Engineer: The starting design is a 66-residue minibinder against 3-hydroxyanthranilate 3,4-dioxygenase from Candida albicans.

Target: MVLGQPINIIKWIEENGDLLKPPVNNFCLHRGGFTIMIVGGPNERSDYHINQTPEYFYQFKGTMCLKVVDDGEFKDIFINEGDSFLLPPNVPHNPCRYENTIGIVVEQDRPAGVNDKVRWYCQKCQTVIHEVEFYLTDLGTQIKEAIVKFDADLDARTCKNCGTVNSSRRD

Starting design: DEVDIDLDAYTVDEQQRMLMLAFQVLRKRKRGEPSESPDNPYGIYSSSQVRNLIARLEDMLAYTGQ

The predicted pose of the binder on its target:
């Protein structure tokens, strides 16, 4: 085990803030037991993530909206500048981020046998239209593959309940 | 103008660091500062080559944020 150096987040943003915008929008500040990411905006992804471990959110600059499905109900959790929030395990969530905002997200390494899911709900009737499950080892690659595959699959994007053709991007 | 680097040989963390360093080169050049540094291997490439590398990395790293 090798000790890393402290990172001054203010100085990091001054030097590297250009990374905190589309298409990448994020950087992993620290990894080791936890993954500590700095994340910008805007984003437009419509997928909900289900993580069997908790996630921590802090807004360094500006407000984000964490969309969740809580006990079967769609809700918006606004995390304002300076707020911190701990999302419990197994709550489907879609982080909505806006231009010129900066957040910190902390996730933990997954215990063995604990899978993640990425889920899409129909934009019109809110029925689950597509879901993938995997053991998360590489956040960027695995979720990207799921989104690209969903986007290319007209059948998966077509709601079987109401016929709406859905998008990998929010309305 | 492609830089001969096999980006698939690198982890997402390594690719993010490569992207950070490539942006630093262009930022320094825009400010009129020296962009060549022992800590930044991309300072030896033309700005056109660095922009190409950035575009390739951005394509690979899209959708990785939370």
């Amino acid at each position: 085990m090798v000790l890393g150096q402290p990172i001054n987040i203010i100085k990091w943003i001054e030097e590297n803030g250009d990374l905190l915008k589309p298409p990448v929008n994020n950087f992993c500040l620290h990894r080791g037991g936890f993954t500590i990411m700095i994340v910008g905006g805007p984003n437009e992804r419509s997928d909900y993530h289900i993580n069997q471990t908790p996630e921590y959110f802090y807004q360094f600059k500006g407000t984000m909206c964490l969309k969740v499905v809580d006990d079967g109900e769609f809700k918006d959790i606004f995390i304002n500048e300076g707020d911190s929030f701990l999302l419990p395990p197994n709550v489907p969530h879609n982080p909505c981020r806006y231009e010129n905002t900066i957040g910190i997200v902390v996730e933990q390494d997954r215990p063995a046998g604990v899978n993640d899911k990425v889920r899409w709900y129909c934009q019109k009737c809110q029925t689950v239209i597509h879901e993938v499950e995997f053991y998360l080892t590489d956040l960027g690659t695995q979720i990207k593959e799921a989104i690209v595959k969903f986007d290319a699959d007209l059948d998966a994007r077509t709601c079987k309940n109401c016929g709406t053709v859905n998008s990998s991007r929010r309305d | 103008d492609e830089v001969d680097i096999d980006l698939d040989a690198y982890t997402v963390d390594e690719q993010q660091r490569m992207l950070m360093l490539a942006f630093q080169v262009l930022r320094k050049r825009k400010r009129g500062e020296p962009s060549e540094s022992p800590d930044n291997p991309y300072g030896i490439y033309s700005s056109s080559q660095v922009r190409n590398l950035i575009a390739r990395l951005e394509d690979m790293l899209a959708y990785t944020g939370q």

How does it sit?

Analyst: All structures and binding outcomes here are computed predictions, not measurements. The binder's first helix lies across target W12, L19, V24 and F27, with binder D13 and R27 forming salt bridges to target R31 and D18. The second helix meets target P23, V24 and K144, and the tail reaches target R45 and R97.

Engineer: Would M20L/E58I improve on that?

Analyst: No, it is a predicted setback. In the first helix, binder M20 rests against target W12, N16, L19 and F27, and leucine loses target L19, perhaps for lack of reach. Binder I58, in the second helix, still meets target P23 and V24. The starting design stays.

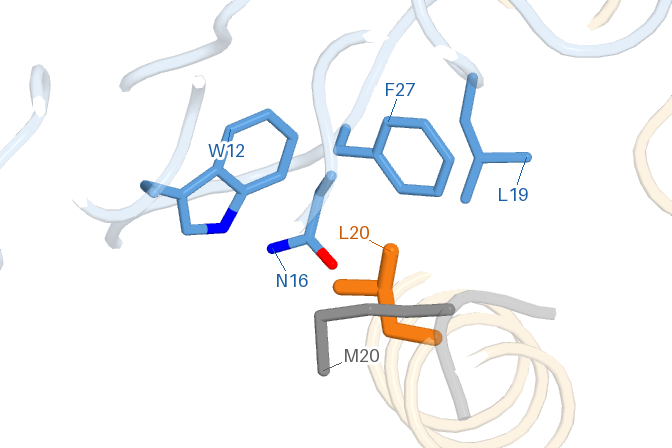
M20L, with the old side chain gray, the new one orange, and target W12, N16, L19 and F27 blue. Throughout, dashed lines are the polar contacts of just the one model drawn; the text follows the consensus of the predictions, so the two can differ.

Engineer: What does E58V/M60R do to complex formation?

Analyst: It is predicted to be disfavoured. Both second-helix positions keep their contacts, 58 with target P23 and V24, and 60 through its backbone with target K144. Binder Y63 lets go of target R45, but the local contacts don't explain why.

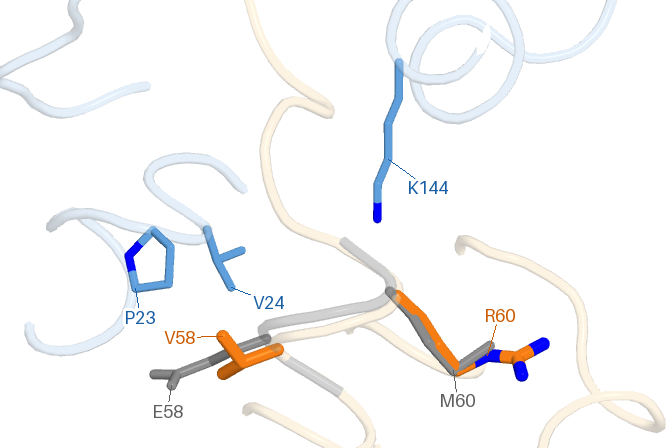
E58V/M60R beside target P23, V24 and K144.

Engineer: Which way does binding move with M60D/L61D?

Analyst: Sharply downward in the prediction, with no reliable placement of the binder. Binder L61 normally leans on target V24, and burying a carboxylate there is probably costly, though either replacement could contribute.

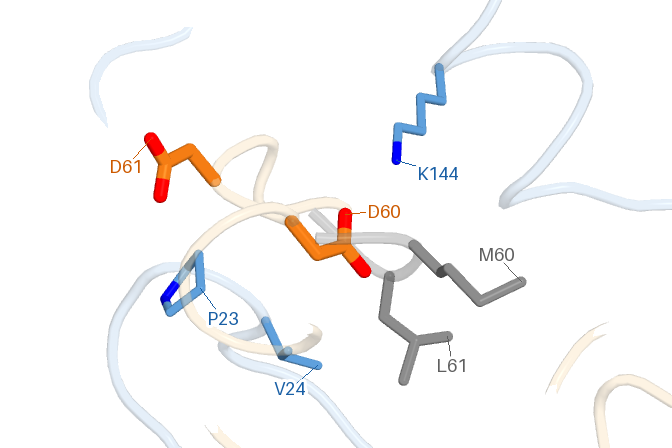
M60D/L61D laid onto the earlier pose, with target P23, V24 and K144.

Engineer: Would M20D/E58G be a better choice?

Analyst: No, a large setback is predicted, and the binding arrangement becomes uncertain. Aspartate brings charge to methionine's largely hydrophobic site by target W12 and F27. Glycine removes the side chain touching target P23 and V24, and may loosen the second helix.

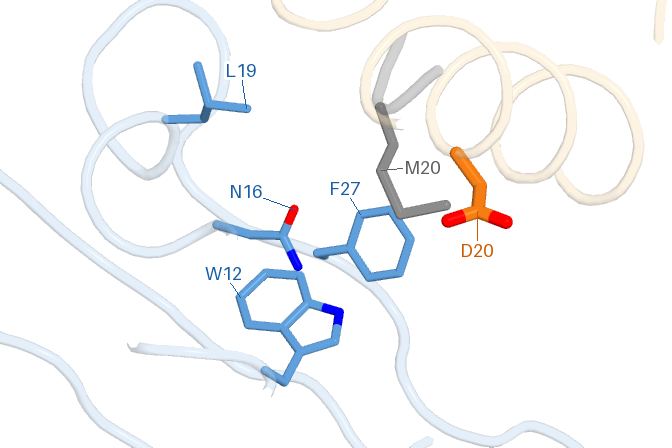
M20D among target W12, N16, L19 and F27.

Engineer: How does the complex fare with R17L/L19I?

Analyst: Its formation is predicted to be less favourable. Binder position 17 only grazes target F27 either way. Binder L19 spans target L19 and V24, whereas isoleucine reaches only V24, so its earlier branching may fit less well.

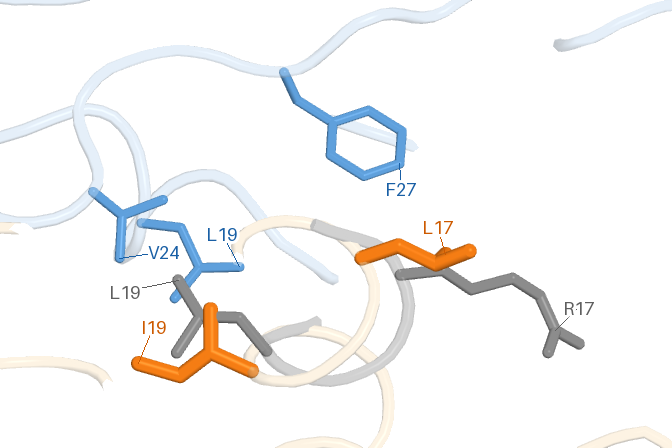
R17L/L19I near target L19, V24 and F27.

Engineer: What direction does binding take with F23K/Y63G?

Analyst: Upward: predicted binding improves. Binder F23 lies against target D18 and L19. Lysine keeps the leucine contact and forms a salt bridge with D18, plausibly suiting a partly greasy, partly acidic site. In the tail, glycine gives up tyrosine's packing against target R45, K144 and I147, while the backbone of binder A62 gains a hydrogen bond to K144. The credit can't be divided, and both replacements carry forward in the best design so far.

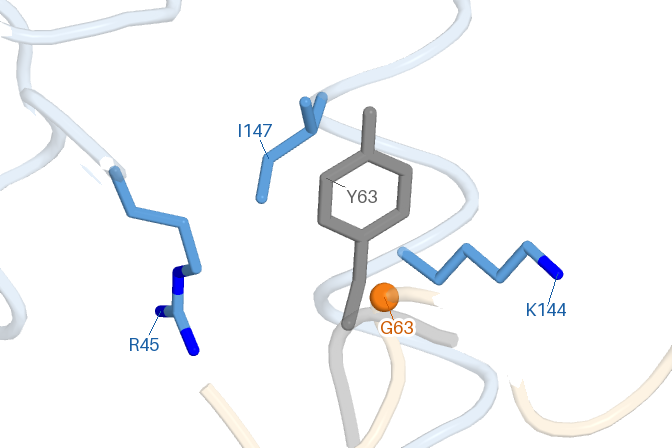
Y63G with target R45, K144 and I147.

Engineer: Would adding A62E/T64S improve it?

Analyst: No, the prediction is a setback. In the binder's tail, position 62 loses its backbone hydrogen bond to target K144. Serine at 64, lacking threonine's methyl group, keeps target K144 but loses G140.

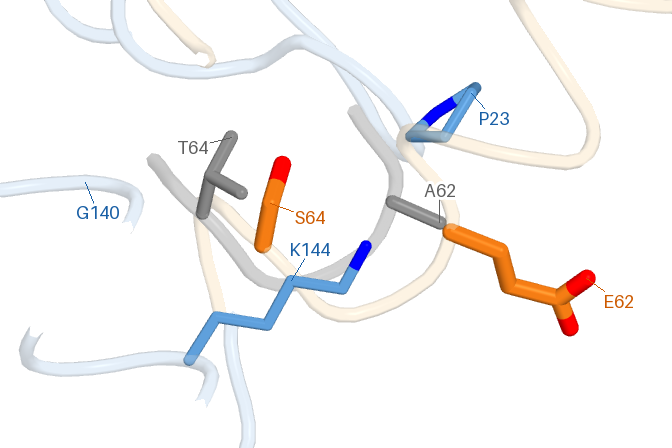
A62E/T64S beside target P23, G140 and K144.

Engineer: What is expected for complex formation with R17K/A62L?

Analyst: It is predicted to be strongly disfavoured. Binder position 17 remains peripheral, while L62 loses the backbone bond to target K144 and scarcely reaches P23. Binder Q16 also loses its bond to target C28. The added hydrophobic bulk apparently finds little to rest on.

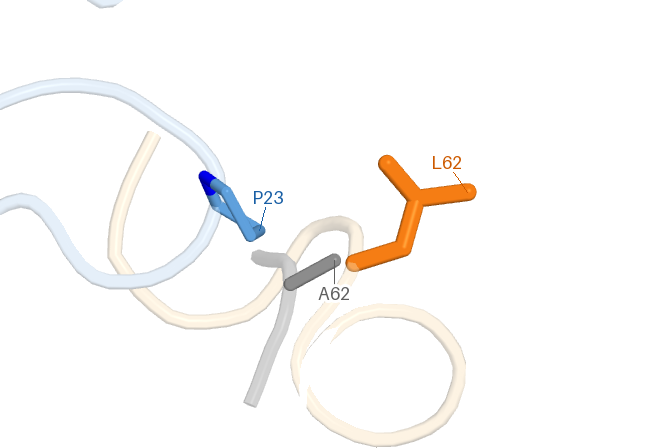
A62L next to target P23.

Engineer: Does binding go up or down with L19F/R27L?

Analyst: Far down, as modelled. Binder R27 hydrogen-bonds to target N16 and the backbone of E15, which leucine's side chain cannot do; it touches target L19 instead. Binder F19 moves from target L19 to P23 and V24, and the whole binder shifts. Both lost polar anchoring and extra bulk may matter.

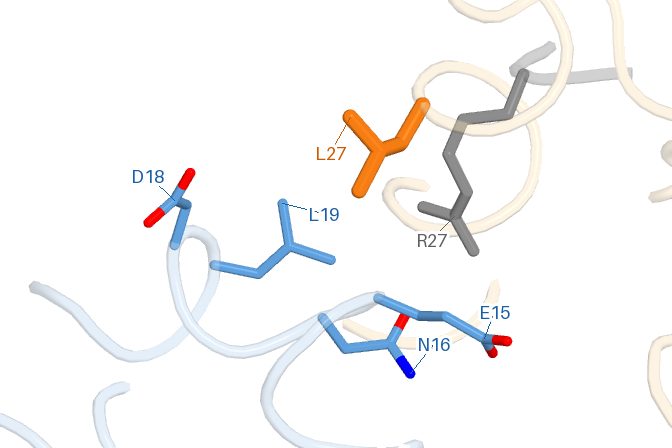
R27L with target E15, N16, D18 and L19.

Engineer: Would M20L/E58K beat the best design so far?

Analyst: No, it is expected to be a step back. Binder L20 keeps target N16 and F27 but loses W12 and L19, again suggesting that methionine's length is useful. Lysine at binder position 58 trades target P23 for V24.

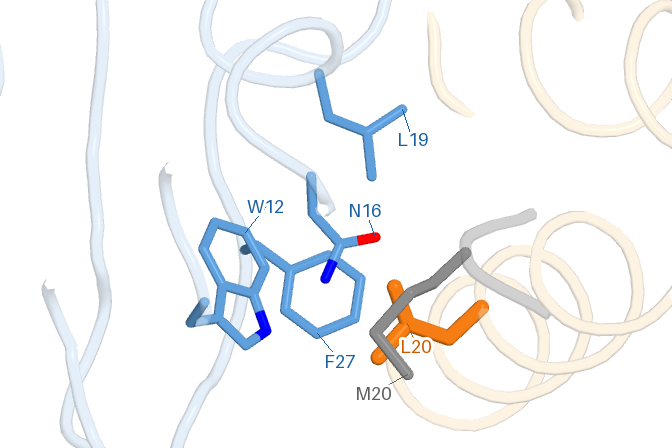
M20L against target W12, N16, L19 and F27.

Engineer: How does Q16E/A62E affect complex formation?

Analyst: It is predicted to be favoured. Like glutamine, binder E16 lies on target F27 and bonds to the backbone of C28, but its bond to target N26 moves from backbone to side chain. Binder E62 keeps the backbone bond to target K144 and adds packing against P23. A62E also appears in the poorer design with T64S, so its value may depend on context, and neither replacement is isolated. Both join the best design so far.

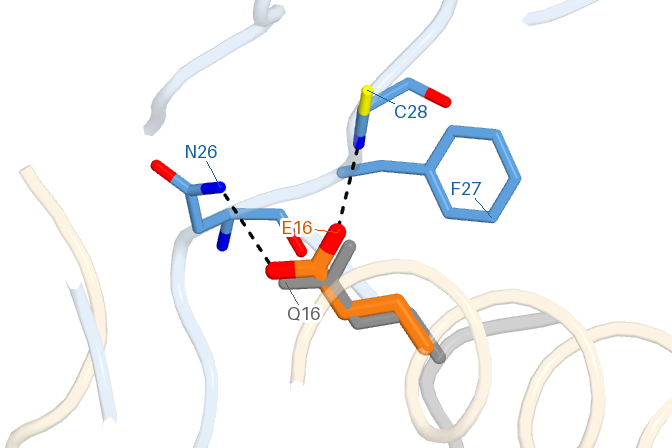
Q16E beside target N26, F27 and C28.

Engineer: Where does M20H/K23N take binding from there?

Analyst: Steeply downward in the prediction, leaving no trustworthy pose. Histidine is more polar and rigid than the methionine facing target W12 and F27, and asparagine lacks the charge to pair with target D18. Either could be responsible.

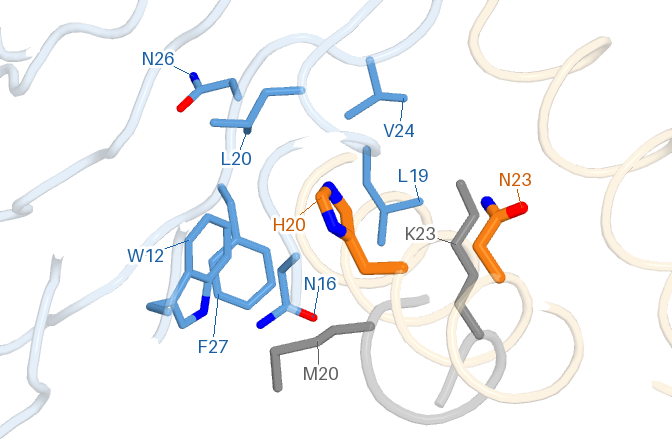
M20H/K23N with target residues including W12, N16, L19 and F27.

Engineer: Would switching to K23F/E62I help?

Analyst: No, it is a large predicted setback. Binder F23 still touches target D18 and L19, but the salt bridge is gone. Binder I62 keeps glutamate's contacts, while V12 loses its packing on target D138, G140 and T141. This fits a preference for lysine at 23 without proving it.

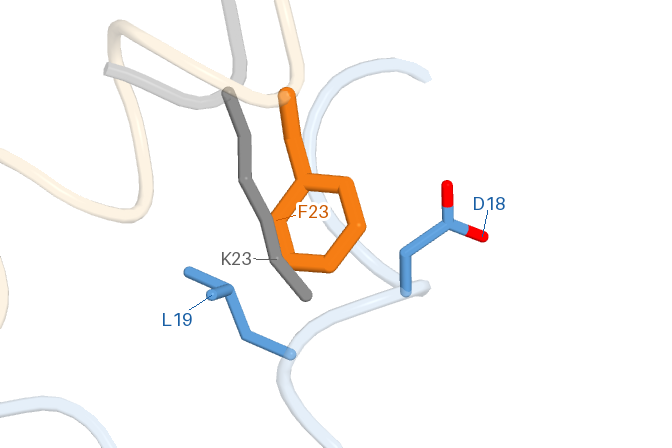
K23F next to target D18 and L19.

Engineer: What happens to complex formation with E16T/T64Q?

Analyst: It is predicted to be disfavoured. Binder T16 touches target V24 and F27 but seems too short to keep the hydrogen bonds to N26 and C28. Binder position 64 leaves target G140 and K144 for R45.

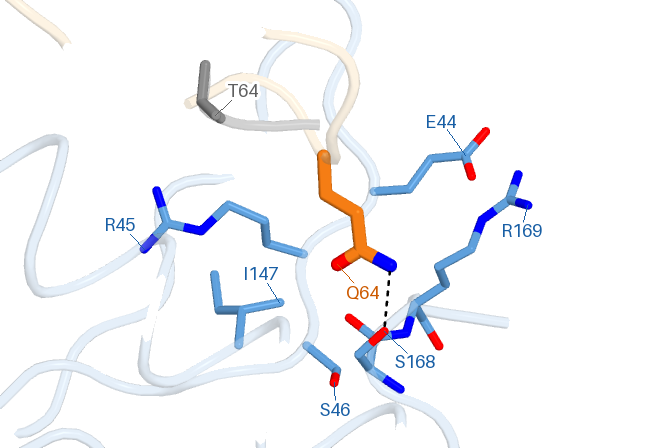
T64Q, with the old binder laid onto the new pose, near target E44, R45, S46 and I147.

Engineer: In which direction does V12L/G63Q move binding?

Analyst: Predicted binding deteriorates greatly. Early in the first helix, binder V12 fits against target D138, G140 and T141. The larger leucine loses T141 and the backbone bond to D138. Binder Q63 gains a backbone bond to target R45, but binder K23 loses its salt bridge to target D18.

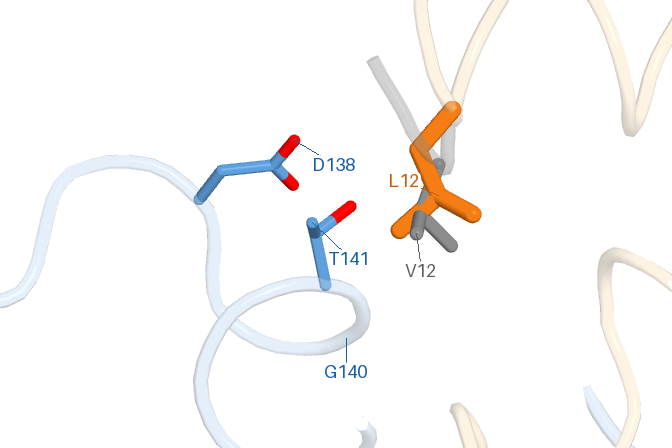
V12L with target D138, G140 and T141.

Engineer: Is E16V/M60K an improvement on the best design so far?

Analyst: No, a major setback is predicted. Binder V16 meets target V24 and F27, but its side chain cannot hydrogen-bond to N26 or C28, and the binder changes position. Binder K60 retains the backbone bond to target K144, which points tentatively to position 16.

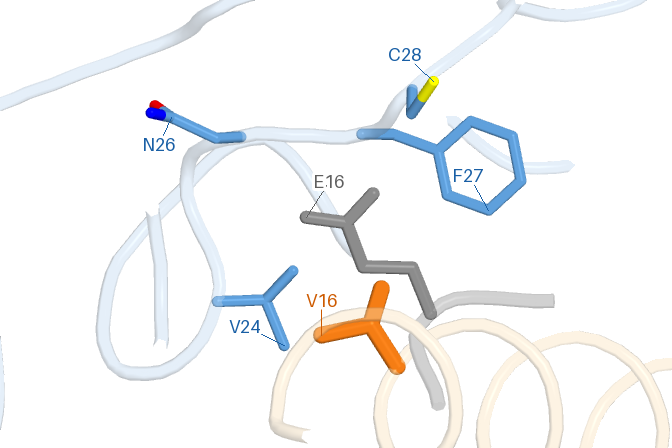
E16V among target V24, N26, F27 and C28.

Engineer: What is the outlook for the complex with E16Y/E58M?

Analyst: Formation is predicted to be heavily disfavoured, and there is no dependable structure to inspect. Tyrosine may be too bulky for glutamate's place by target N26 and C28. The effect of methionine near target P23 can't be separated out.

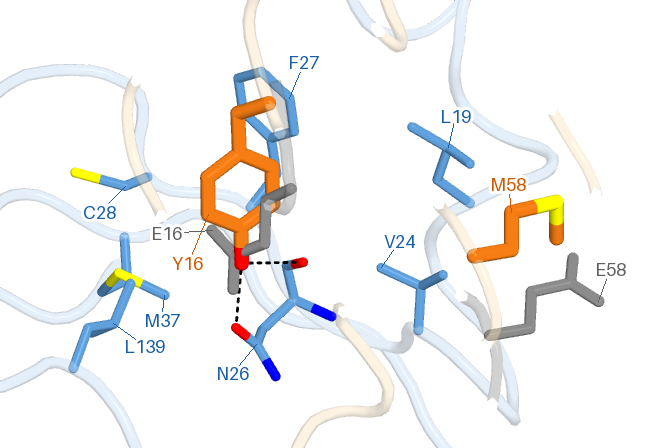
E16Y/E58M with target residues including V24, N26, F27 and C28.

Engineer: Does binding rise or fall with V12H/E16F?

Analyst: It is predicted to fall a long way. Binder F16 covers target V24, N26 and F27 without glutamate's hydrogen bonds, so packing seems a poor substitute for them. Binder H12 loses target G140 and the backbone bond to D138, and the salt bridge from binder K23 disappears too.

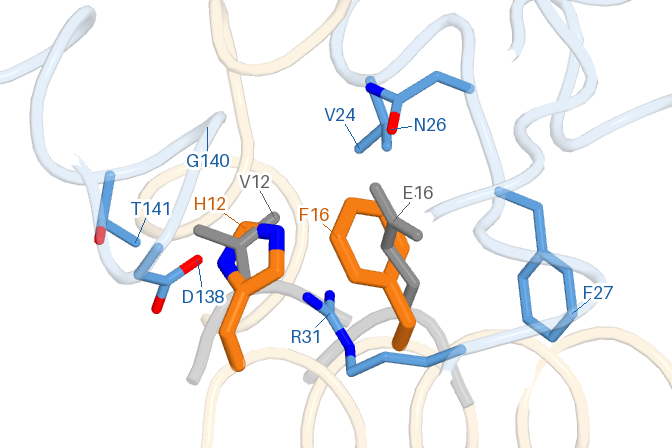
V12H/E16F with target residues including N26, F27, D138, G140 and T141.

Engineer: Would E16N/Q66M be worth adopting?

Analyst: No, it is a large computed setback. Binder N16 keeps target F27 but bonds to neither N26 nor C28, suggesting that polarity needs enough reach. At the tail's end, binder M66 still meets target M37, L139 and R97 but loses a backbone bond to N26.

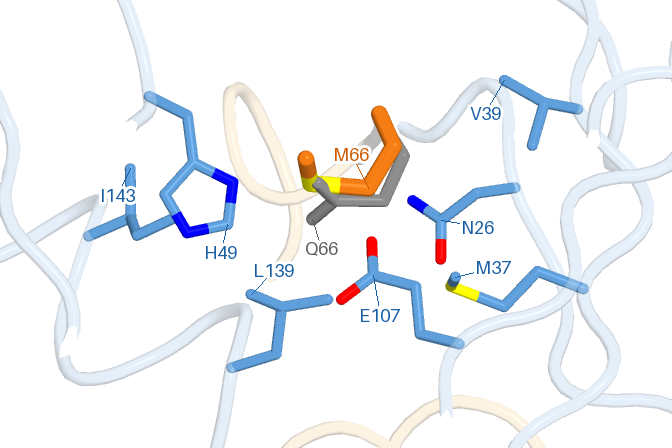
Q66M with target residues including N26, M37, V39 and L139.

Engineer: Which design is best overall?

Analyst: The one carrying Q16E/F23K/A62E/Y63G. It is predicted to bind far better than the starting design, and its interface is modelled with confidence.

Its sequence: DEVDIDLDAYTVDEQERMLMLAKQVLRKRKRGEPSESPDNPYGIYSSSQVRNLIARLEDMLEGTGQ

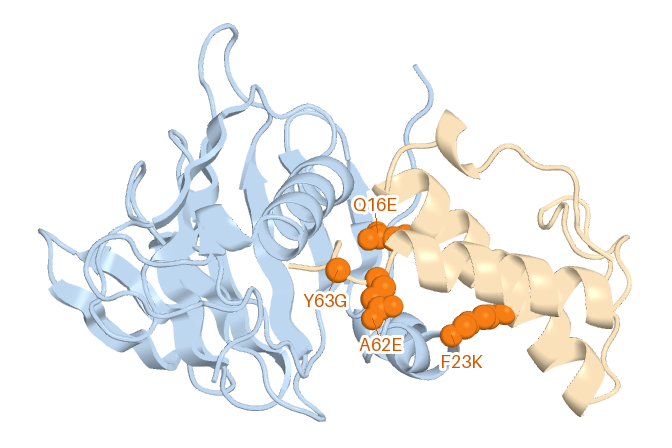
The whole final complex, with the target pale blue, the binder pale orange and the side chains changed by Q16E/F23K/A62E/Y63G as orange spheres.

Engineer: So what does this target want from a binder?

Analyst: The replacements come in pairs, so preferences at single positions are inferences. Along the binder's first helix, the predictions favour a compact valine at 12 against target D138, G140 and T141, and a glutamate at 16 that reaches target N26 and C28. They favour leucine at 19 and a long, flexible methionine at 20 for the hydrophobic patch of target W12, L19, V24 and F27. Lysine at 23 and arginine at 27 complement the polar, acidic edge at target E15, N16 and D18.

Further along the binder, they favour E58 and L61 against target P23 and V24, and backbone bonds from 60 and 62 to target K144, in a tail carrying E62, G63 and T64. They argue against short, hydrophobic or aromatic side chains at 16, larger ones at 12, branched or polar ones at 20, acids at 60 and 61 together, and removing the positive charge at 23 or 27.